# Reshaping a nanobody's interface with an Imm33 domain protein

The target, a bacterial immunity protein Imm33 domain-containing protein (possibly one domain of it): MKKNFAIPLEKIKPVAEGYGGCFATDVIMVDGEPVGYMYREEADFEEDSGWRFLAGIESQNYLDDANNTGIYDINEVANYDPNIIPMLDSPVGSAFEWDEETESFVAVDEEDDEEE

The starting nanobody (VHH): DVQLVESGGGLVQAGGSLRLSCAASGFTFSKYNMYWGRQAPGKGREWVSGISSKSRSTAYASSVKGRFTISRDNAKNTLYLQMNNLKPEDTALYYCVKPPYSSGVRSHLDLDNAYWGQGTQVTVSS

This is the structural model for those sequences.
């Protein structure tokens, strides 16, 4: 199924070249929302950086549907949210969450949760 | 002591509009992503829409995208869903939904591990 990307390919600028491929949800790439959660895992294919990008508000059911996620060059995702760029050299196992109060990505452990 | 109280449902003709509200208490509302879910008669619970804690991002199920708008007012601890161009298939009990955690992977909605309100009925007649 052809997706209507929020930023047409001809408008993508070279802001983060050379980082490889990644997965990103359609909340980012189709709906145009910024990145809210990013993590790096083992690569699934040769050019895969291991990075996975979420808007951070997707339901688990949304994430479980492969049609809602696509494979992109990291440069494409960086056009949607350049705030990811400083994190891209972080090693496999890294995870970051956007903190809306400080307006920055903060490192998280995927098992670190806050409950009130 | 988490409480989520939905209101604003009703009977409406196809093509009509409704605005749902959810009054939240018992937690620091502004720290949590919040969601709307629904359950149609004889069906399982379905995610409808989500909004980040400070409204930076919103997301919608494909079936409602372009017709529904989620919003929140953190000063009033209230979540909203504006539903336009309603269709008979939108008939359902609509729920305000809170994830169990304010950060981490589990701050995302998991339908089986979340707090659900009692719901407000929306019925769309053809």

The site was acidic, with hydrophobic patches. The binder's CDR1 lay against target Ile57, while CDR2 reached target Pro34, Asp81, Trp98 and Glu100. CDR3 ran from target Gln60 past Tyr37 and Glu97 to the acidic C-terminal tail, which CDR1 also touched.

Residues are numbered sequentially along each chain, without an antibody numbering scheme. Every structure and outcome here was computed, and none was measured in a laboratory. Each step was made on, and compared with, the best design so far, called the template.

## 1. S102T

S102T left the modelled interface about as good as before. Ser102 in CDR3 had hydrogen-bonded to the backbone of target Glu114, whereas the branched threonine only grazed Glu114 and Glu97. Binder Lys31 also lost its salt bridge to target Glu116, suggesting that these tail contacts contributed little. The starting design remained the template.

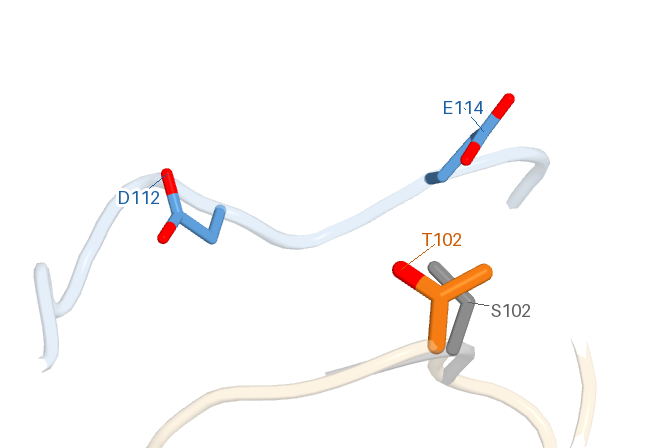
S102T near target Asp112 and Glu114, with the old side chain gray, the new one orange and target residues blue. Dashes in these pictures mark polar contacts in a single prediction; the text counts only contacts that most of the models share.

## 2. Y35R

With Y35R, the design was far less likely to bind, by the model. Tyr35 in CDR1 had rested against target Ile57, and the arginine variant could not be placed reliably. A flexible, charged side chain was probably a poor substitute for an aromatic ring beside this hydrophobic residue.

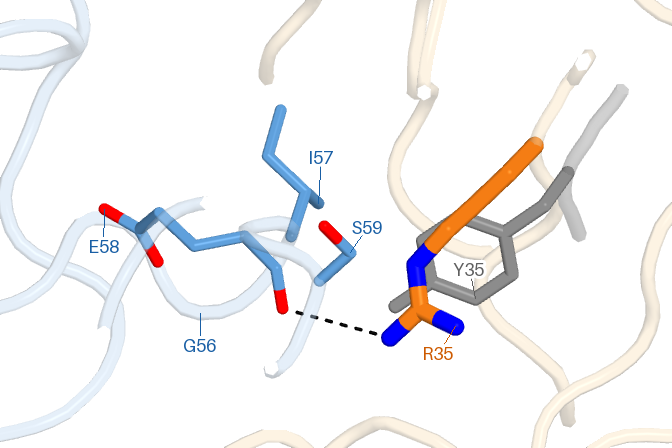
Y35R beside target Gly56, Ile57, Glu58 and Ser59.

## 3. S53G + Y101R

The modelled interface deteriorated with S53G + Y101R. Ser53 in CDR2 had brushed target Glu100, and Tyr101 in CDR3 had lain against target Asp113 and Glu115. Arginine might seem suited to those acids, but no dependable binding geometry emerged, and the effects of the two replacements could not be separated.

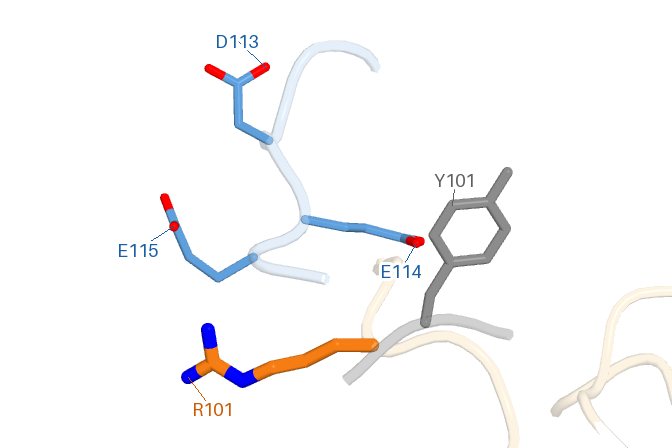
Y101R near target Asp113, Glu114 and Glu115.

## 4. Y35W + S52L

Y35W + S52L was expected to be a much weaker binder, and its position on the target was uncertain. Tryptophan enlarged the CDR1 ring that had met target Ile57, while leucine removed the CDR2 hydroxyl that had bonded to target Glu100. Crowding, the missing hydrogen bond or both could have been responsible.

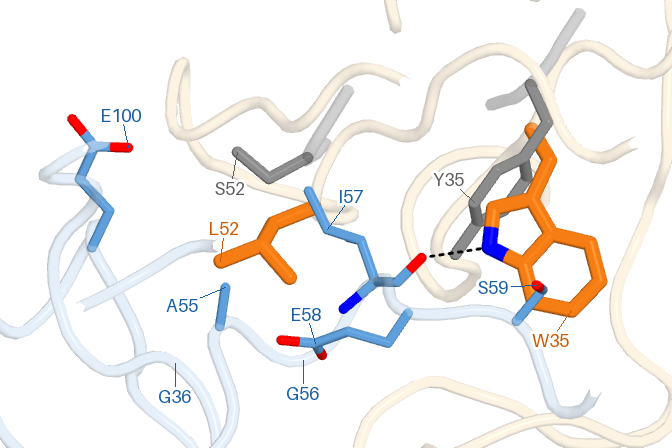
Y35W + S52L with target residues including Gly56, Ile57 and Glu100.

## 5. S53N

S53N made the modelled interface deteriorate sharply, leaving no trustworthy arrangement of the complex. Since binder Ser53 had made only glancing contact with target Glu100, the contacts did not explain so large an effect. Perhaps this part of CDR2 depended on serine for its shape.

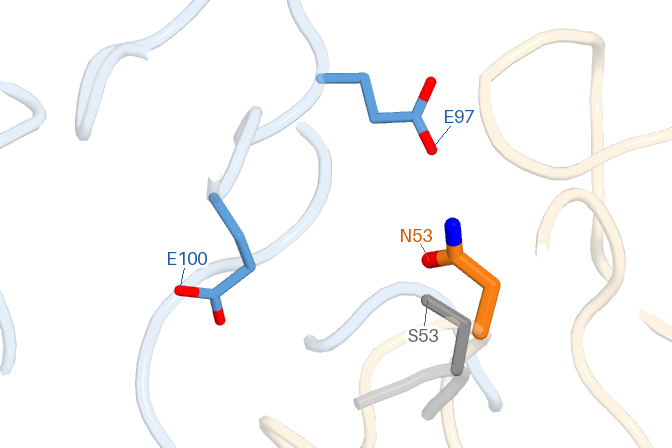
S53N near target Glu97 and Glu100.

## 6. Y32E + L109R

The model judged Y32E + L109R far less likely to bind and could not settle on a placement. Tyr32 in CDR1 had bonded to the backbone of target Glu116. Leu109 in CDR3 had sat against target Ser59 and shared a backbone hydrogen bond with Gln60. Glutamate risked repelling the acidic tail and arginine risked disturbing the leucine's fit, but neither was tested alone.

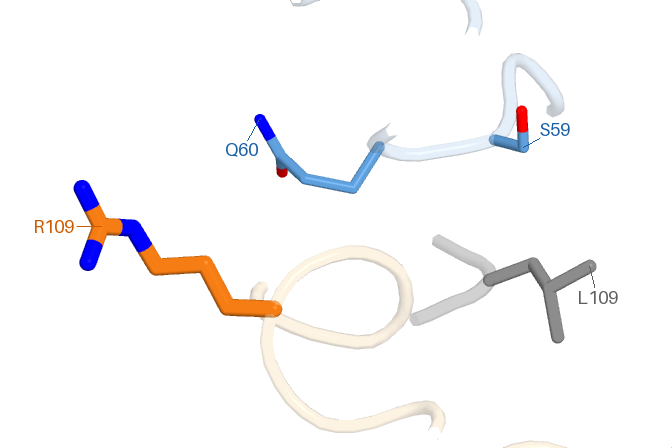
L109R laid onto the earlier design's pose, beside target Ser59 and Gln60.

## 7. S57G + R106G

The modelled interface improved with S57G + R106G. Ser57 in CDR2 had leaned on target Glu33 and Ile57, which glycine only skimmed, and the CDR3 contact between Arg106 and target Asp113 disappeared. Binder His108 gained contact with target Tyr37 as Val105 eased away from it, and binder Thr28 lost its bond to target Glu116.

Added flexibility may have let the loops settle better, although neither glycine could be credited individually. This design became the template.

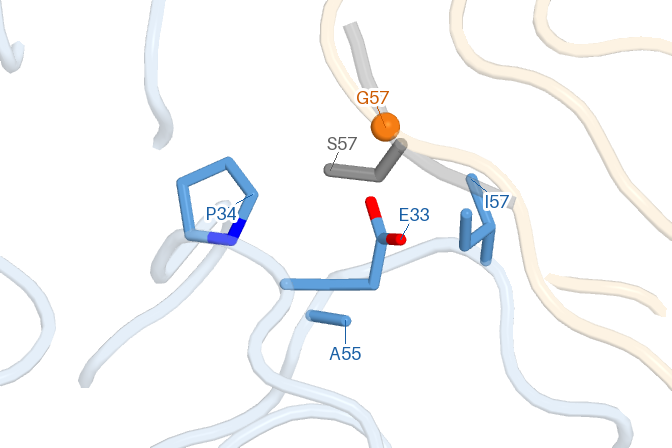
S57G among target Glu33, Pro34, Ala55 and Ile57.

## 8. V105K

V105K was expected to be a much stronger binder. Val105 in CDR3 now scarcely reached target Tyr37, whereas lysine lay against it. The longer aliphatic chain probably fitted the ring better, and its positive charge may have suited the acidic surroundings, though no salt bridge appeared. The replacement joined the template.

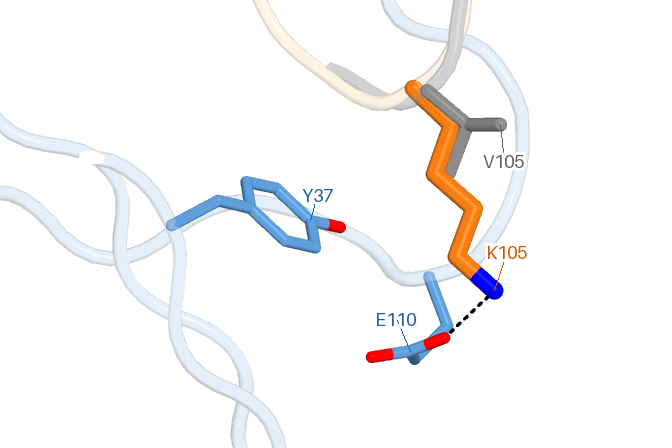
V105K with target Tyr37 and Glu110.

## 9. Y101K

Y101K left the design less likely to bind, by the model. Binder Tyr101 had rested on target Asp113 and Glu114, but lysine found no lasting partner. Together with the arginine variant in step 3, this suggested that a positive charge here could not stand in for the ring, even beside an acidic tail.

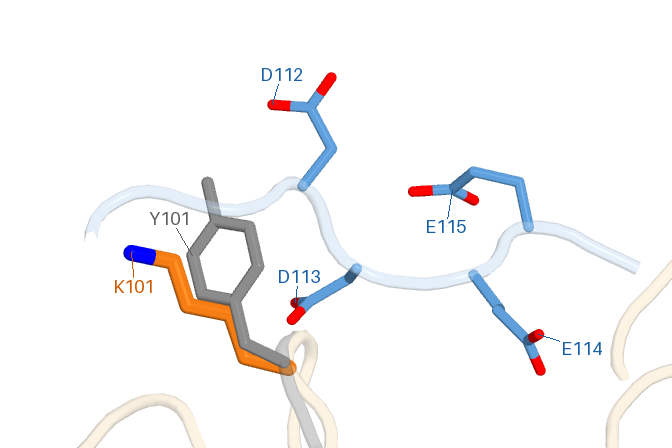
Y101K beside target Asp112, Asp113, Glu114 and Glu115.

## 10. K31N + G104K

With K31N + G104K, the modelled interface deteriorated severely and the complex became ill-defined. Lys31 in CDR1 had no persistent target contact in the template, while the backbone of Gly104 in CDR3 bonded to target Glu97. A long side chain at that close approach was the likelier problem, though the pairing left this unproven.

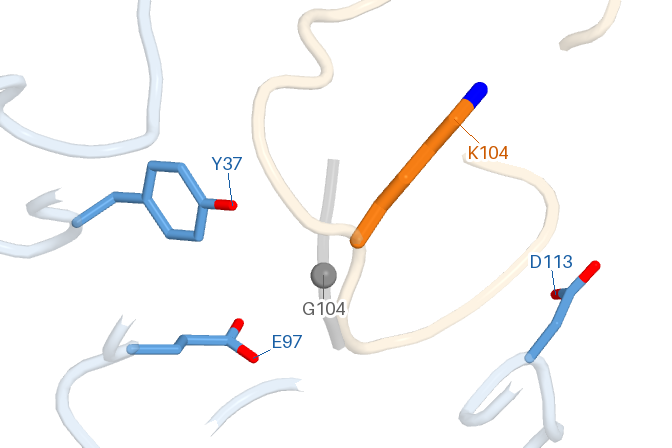
G104K near target Tyr37, Glu97 and Asp113.

## 11. R56W + T58R

R56W + T58R, both in CDR2, gave a much weaker expected binder. Arg56 had fitted against target Pro34, Trp98 and Glu100, bonded to the Val35 backbone and formed a salt bridge with Asp81. Tryptophan touched target Trp98, Glu100 and Glu103 but lost the links to Pro34, Val35 and Asp81.

Binder Arg58 merely kept threonine's backbone bond to target Glu33. Losing the Arg56 network was a plausible cause, although binder Tyr101 and His108 also shed contacts.

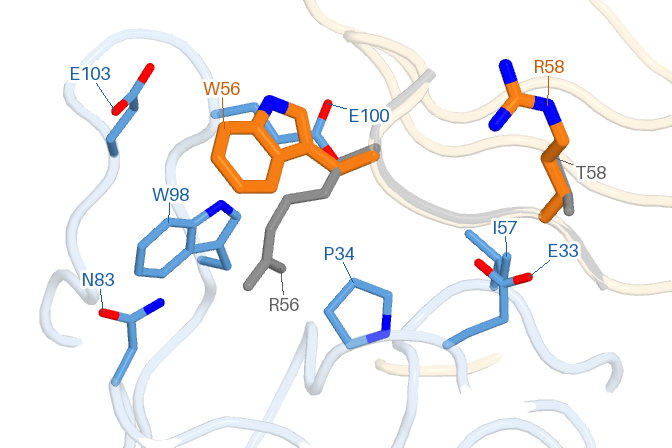
R56W + T58R with target residues including Glu33, Pro34, Trp98 and Glu100.

## 12. G104S

By the model, G104S was far less likely to bind. Serine kept glycine's backbone bond to target Glu97 and added one through its hydroxyl. However, binder Tyr101 left target Asp113 and Glu114, and binder His108 traded target Tyr37 for Leu63. Even a small side chain apparently rearranged CDR3 at a cost the extra bond could not repay.

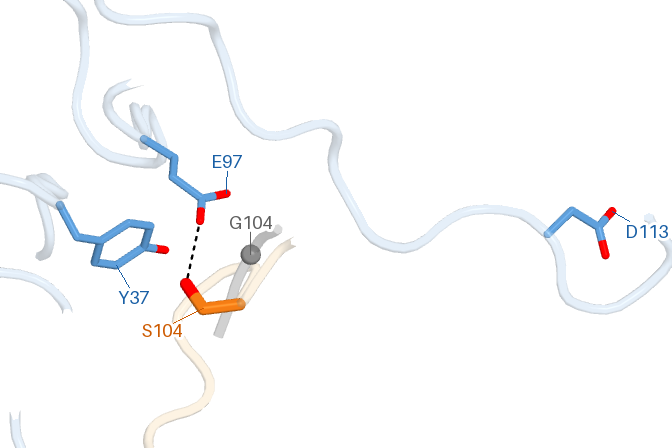
G104S near target Tyr37, Glu97 and Asp113.

## 13. K54N + R56L

The modelled interface deteriorated greatly under K54N + R56L, with no reliable docking position. Binder Lys54 had lain along target Glu100, and leucine could not reproduce Arg56's bonds to target Val35 and Asp81. Removing both positive charges from this stretch of CDR2 probably spoiled its match to the acidic surface.

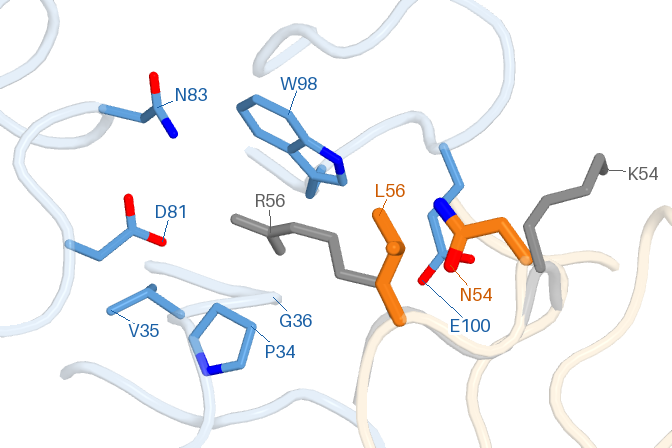
K54N + R56L laid onto the earlier design's pose, near target Pro34, Val35, Asp81, Trp98 and Glu100.

## 14. G57D + S103Y

G57D + S103Y was expected to bind much more weakly. Aspartate in CDR2 touched target Pro34, Ala55 and Ile57, but brought negative charge close to Glu33 and Glu100. Tyrosine in CDR3, like the serine before it, only brushed target Glu97.

Binder Gly104 lost its bond to that glutamate, and binder His108 moved from target Tyr37 and Gly56 to Gln60. Repulsion and a displaced CDR3 may both have contributed.

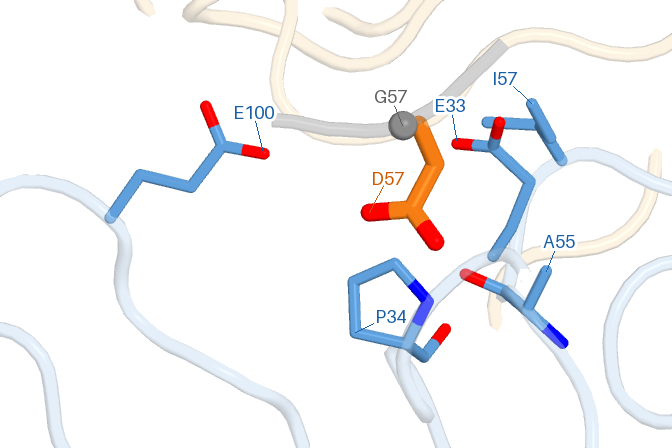
G57D among target Glu33, Pro34, Ala55, Ile57 and Glu100.

## 15. G104V

With G104V, the model found binding far less likely. Valine retained the backbone bond to target Glu97 and nestled against Tyr37, Gly56 and Glu97. Binder Ser103 and Lys105 gained contacts too, while His108 again exchanged target Tyr37 for Leu63. Since the lysine, serine and valine variants all fared poorly, the loop probably needed glycine's small size or backbone freedom.

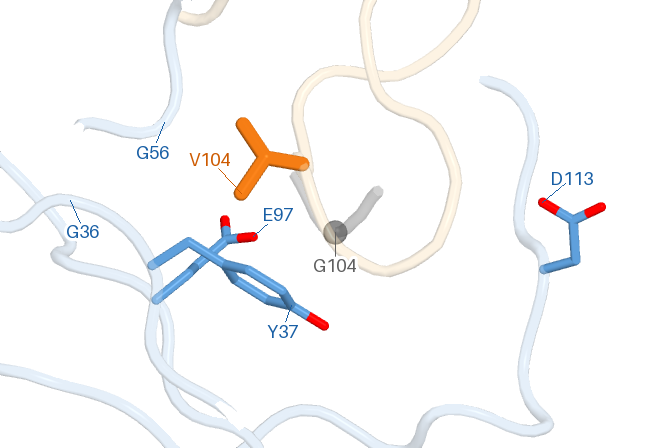
G104V with target Gly36, Tyr37, Gly56, Glu97 and Asp113.

## 16. Y35H + R56L

Y35H + R56L caused a large deterioration in the modelled interface. The nanobody sat differently on the target, although histidine still met target Ile57 as tyrosine had. Leucine lay against target Gly32 and Glu33, away from arginine's former partners. This again pointed to the importance of binder Arg56, though it was never replaced alone.

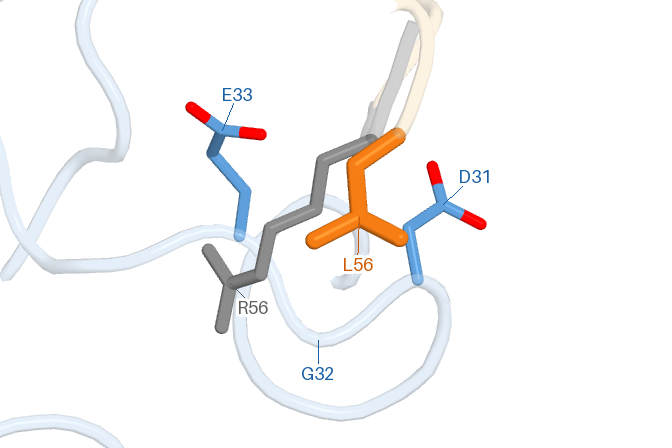
R56L near target Asp31, Gly32 and Glu33, with the old binder laid onto the new pose.

## 17. H108G

H108G was expected to be a stronger binder. His108 in CDR3 had pressed against target Tyr37 and Gly56, whereas glycine bonded to target Gln60 through its backbone. New hydrogen bonds also joined binder Thr58 to target Glu33, Ser103 to target Glu97, and the Lys105 backbone to target Tyr37.

Binder Tyr101 let go of the tail, so that contact was apparently dispensable here. Removing the imidazole may have let CDR3 seat more closely against the folded body of the target, and the replacement was kept.

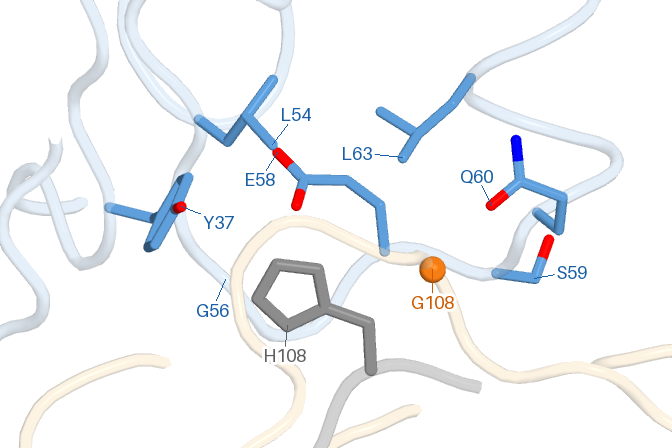
H108G with target residues including Tyr37, Gly56, Gln60 and Leu63.

## The final design

The best design carried S57G + V105K + R106G + H108G. Its interface was predicted with confidence, and it was expected to be a much stronger binder than the starting nanobody.

Its sequence: DVQLVESGGGLVQAGGSLRLSCAASGFTFSKYNMYWGRQAPGKGREWVSGISSKSRGTAYASSVKGRFTISRDNAKNTLYLQMNNLKPEDTALYYCVKPPYSSGKGSGLDLDNAYWGQGTQVTVSS

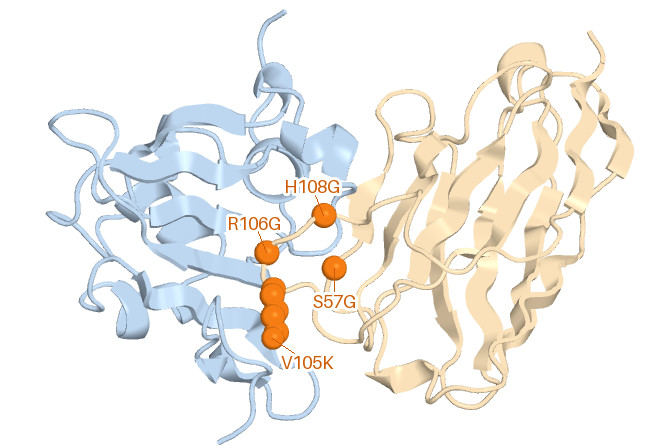
The final complex, with the target pale blue, the binder pale orange and side chains that differ from the start as orange spheres.

## What this target wants from a binder

The predictions favored a basic, hydrogen-bonding CDR2. Arg56 reached target Asp81 alongside Pro34 and Trp98, Lys54 paired with target Glu101, and the small hydroxyl residues Ser52, Ser53 and Thr58 bonded to target Glu100 or Glu33. Nearby, binder Tyr35, Asn33 and Ala59 covered target Ile57. Framework Trp47 met target Ser59 and Tyr62, and framework Lys65 paired with target Asp31, though neither was varied.

In CDR3, the predictions favored glycine at positions 104 and 108, lysine at 105, and backbone hydrogen bonds to target Tyr37, Glu58, Gln60 and Glu97, with binder Leu109 against target Ser59. Glycines at binder positions 57 and 106 were supported only as a pair.

The predictions argued against any side chain at binder position 104, asparagine at 53, and positive charge at 35 or 101. Evidence from paired replacements also discouraged giving up Arg56 or placing an acid at binder position 57. Most contacts with the target's acidic tail proved expendable, and positive charge appeared useful only where the side chain also fitted.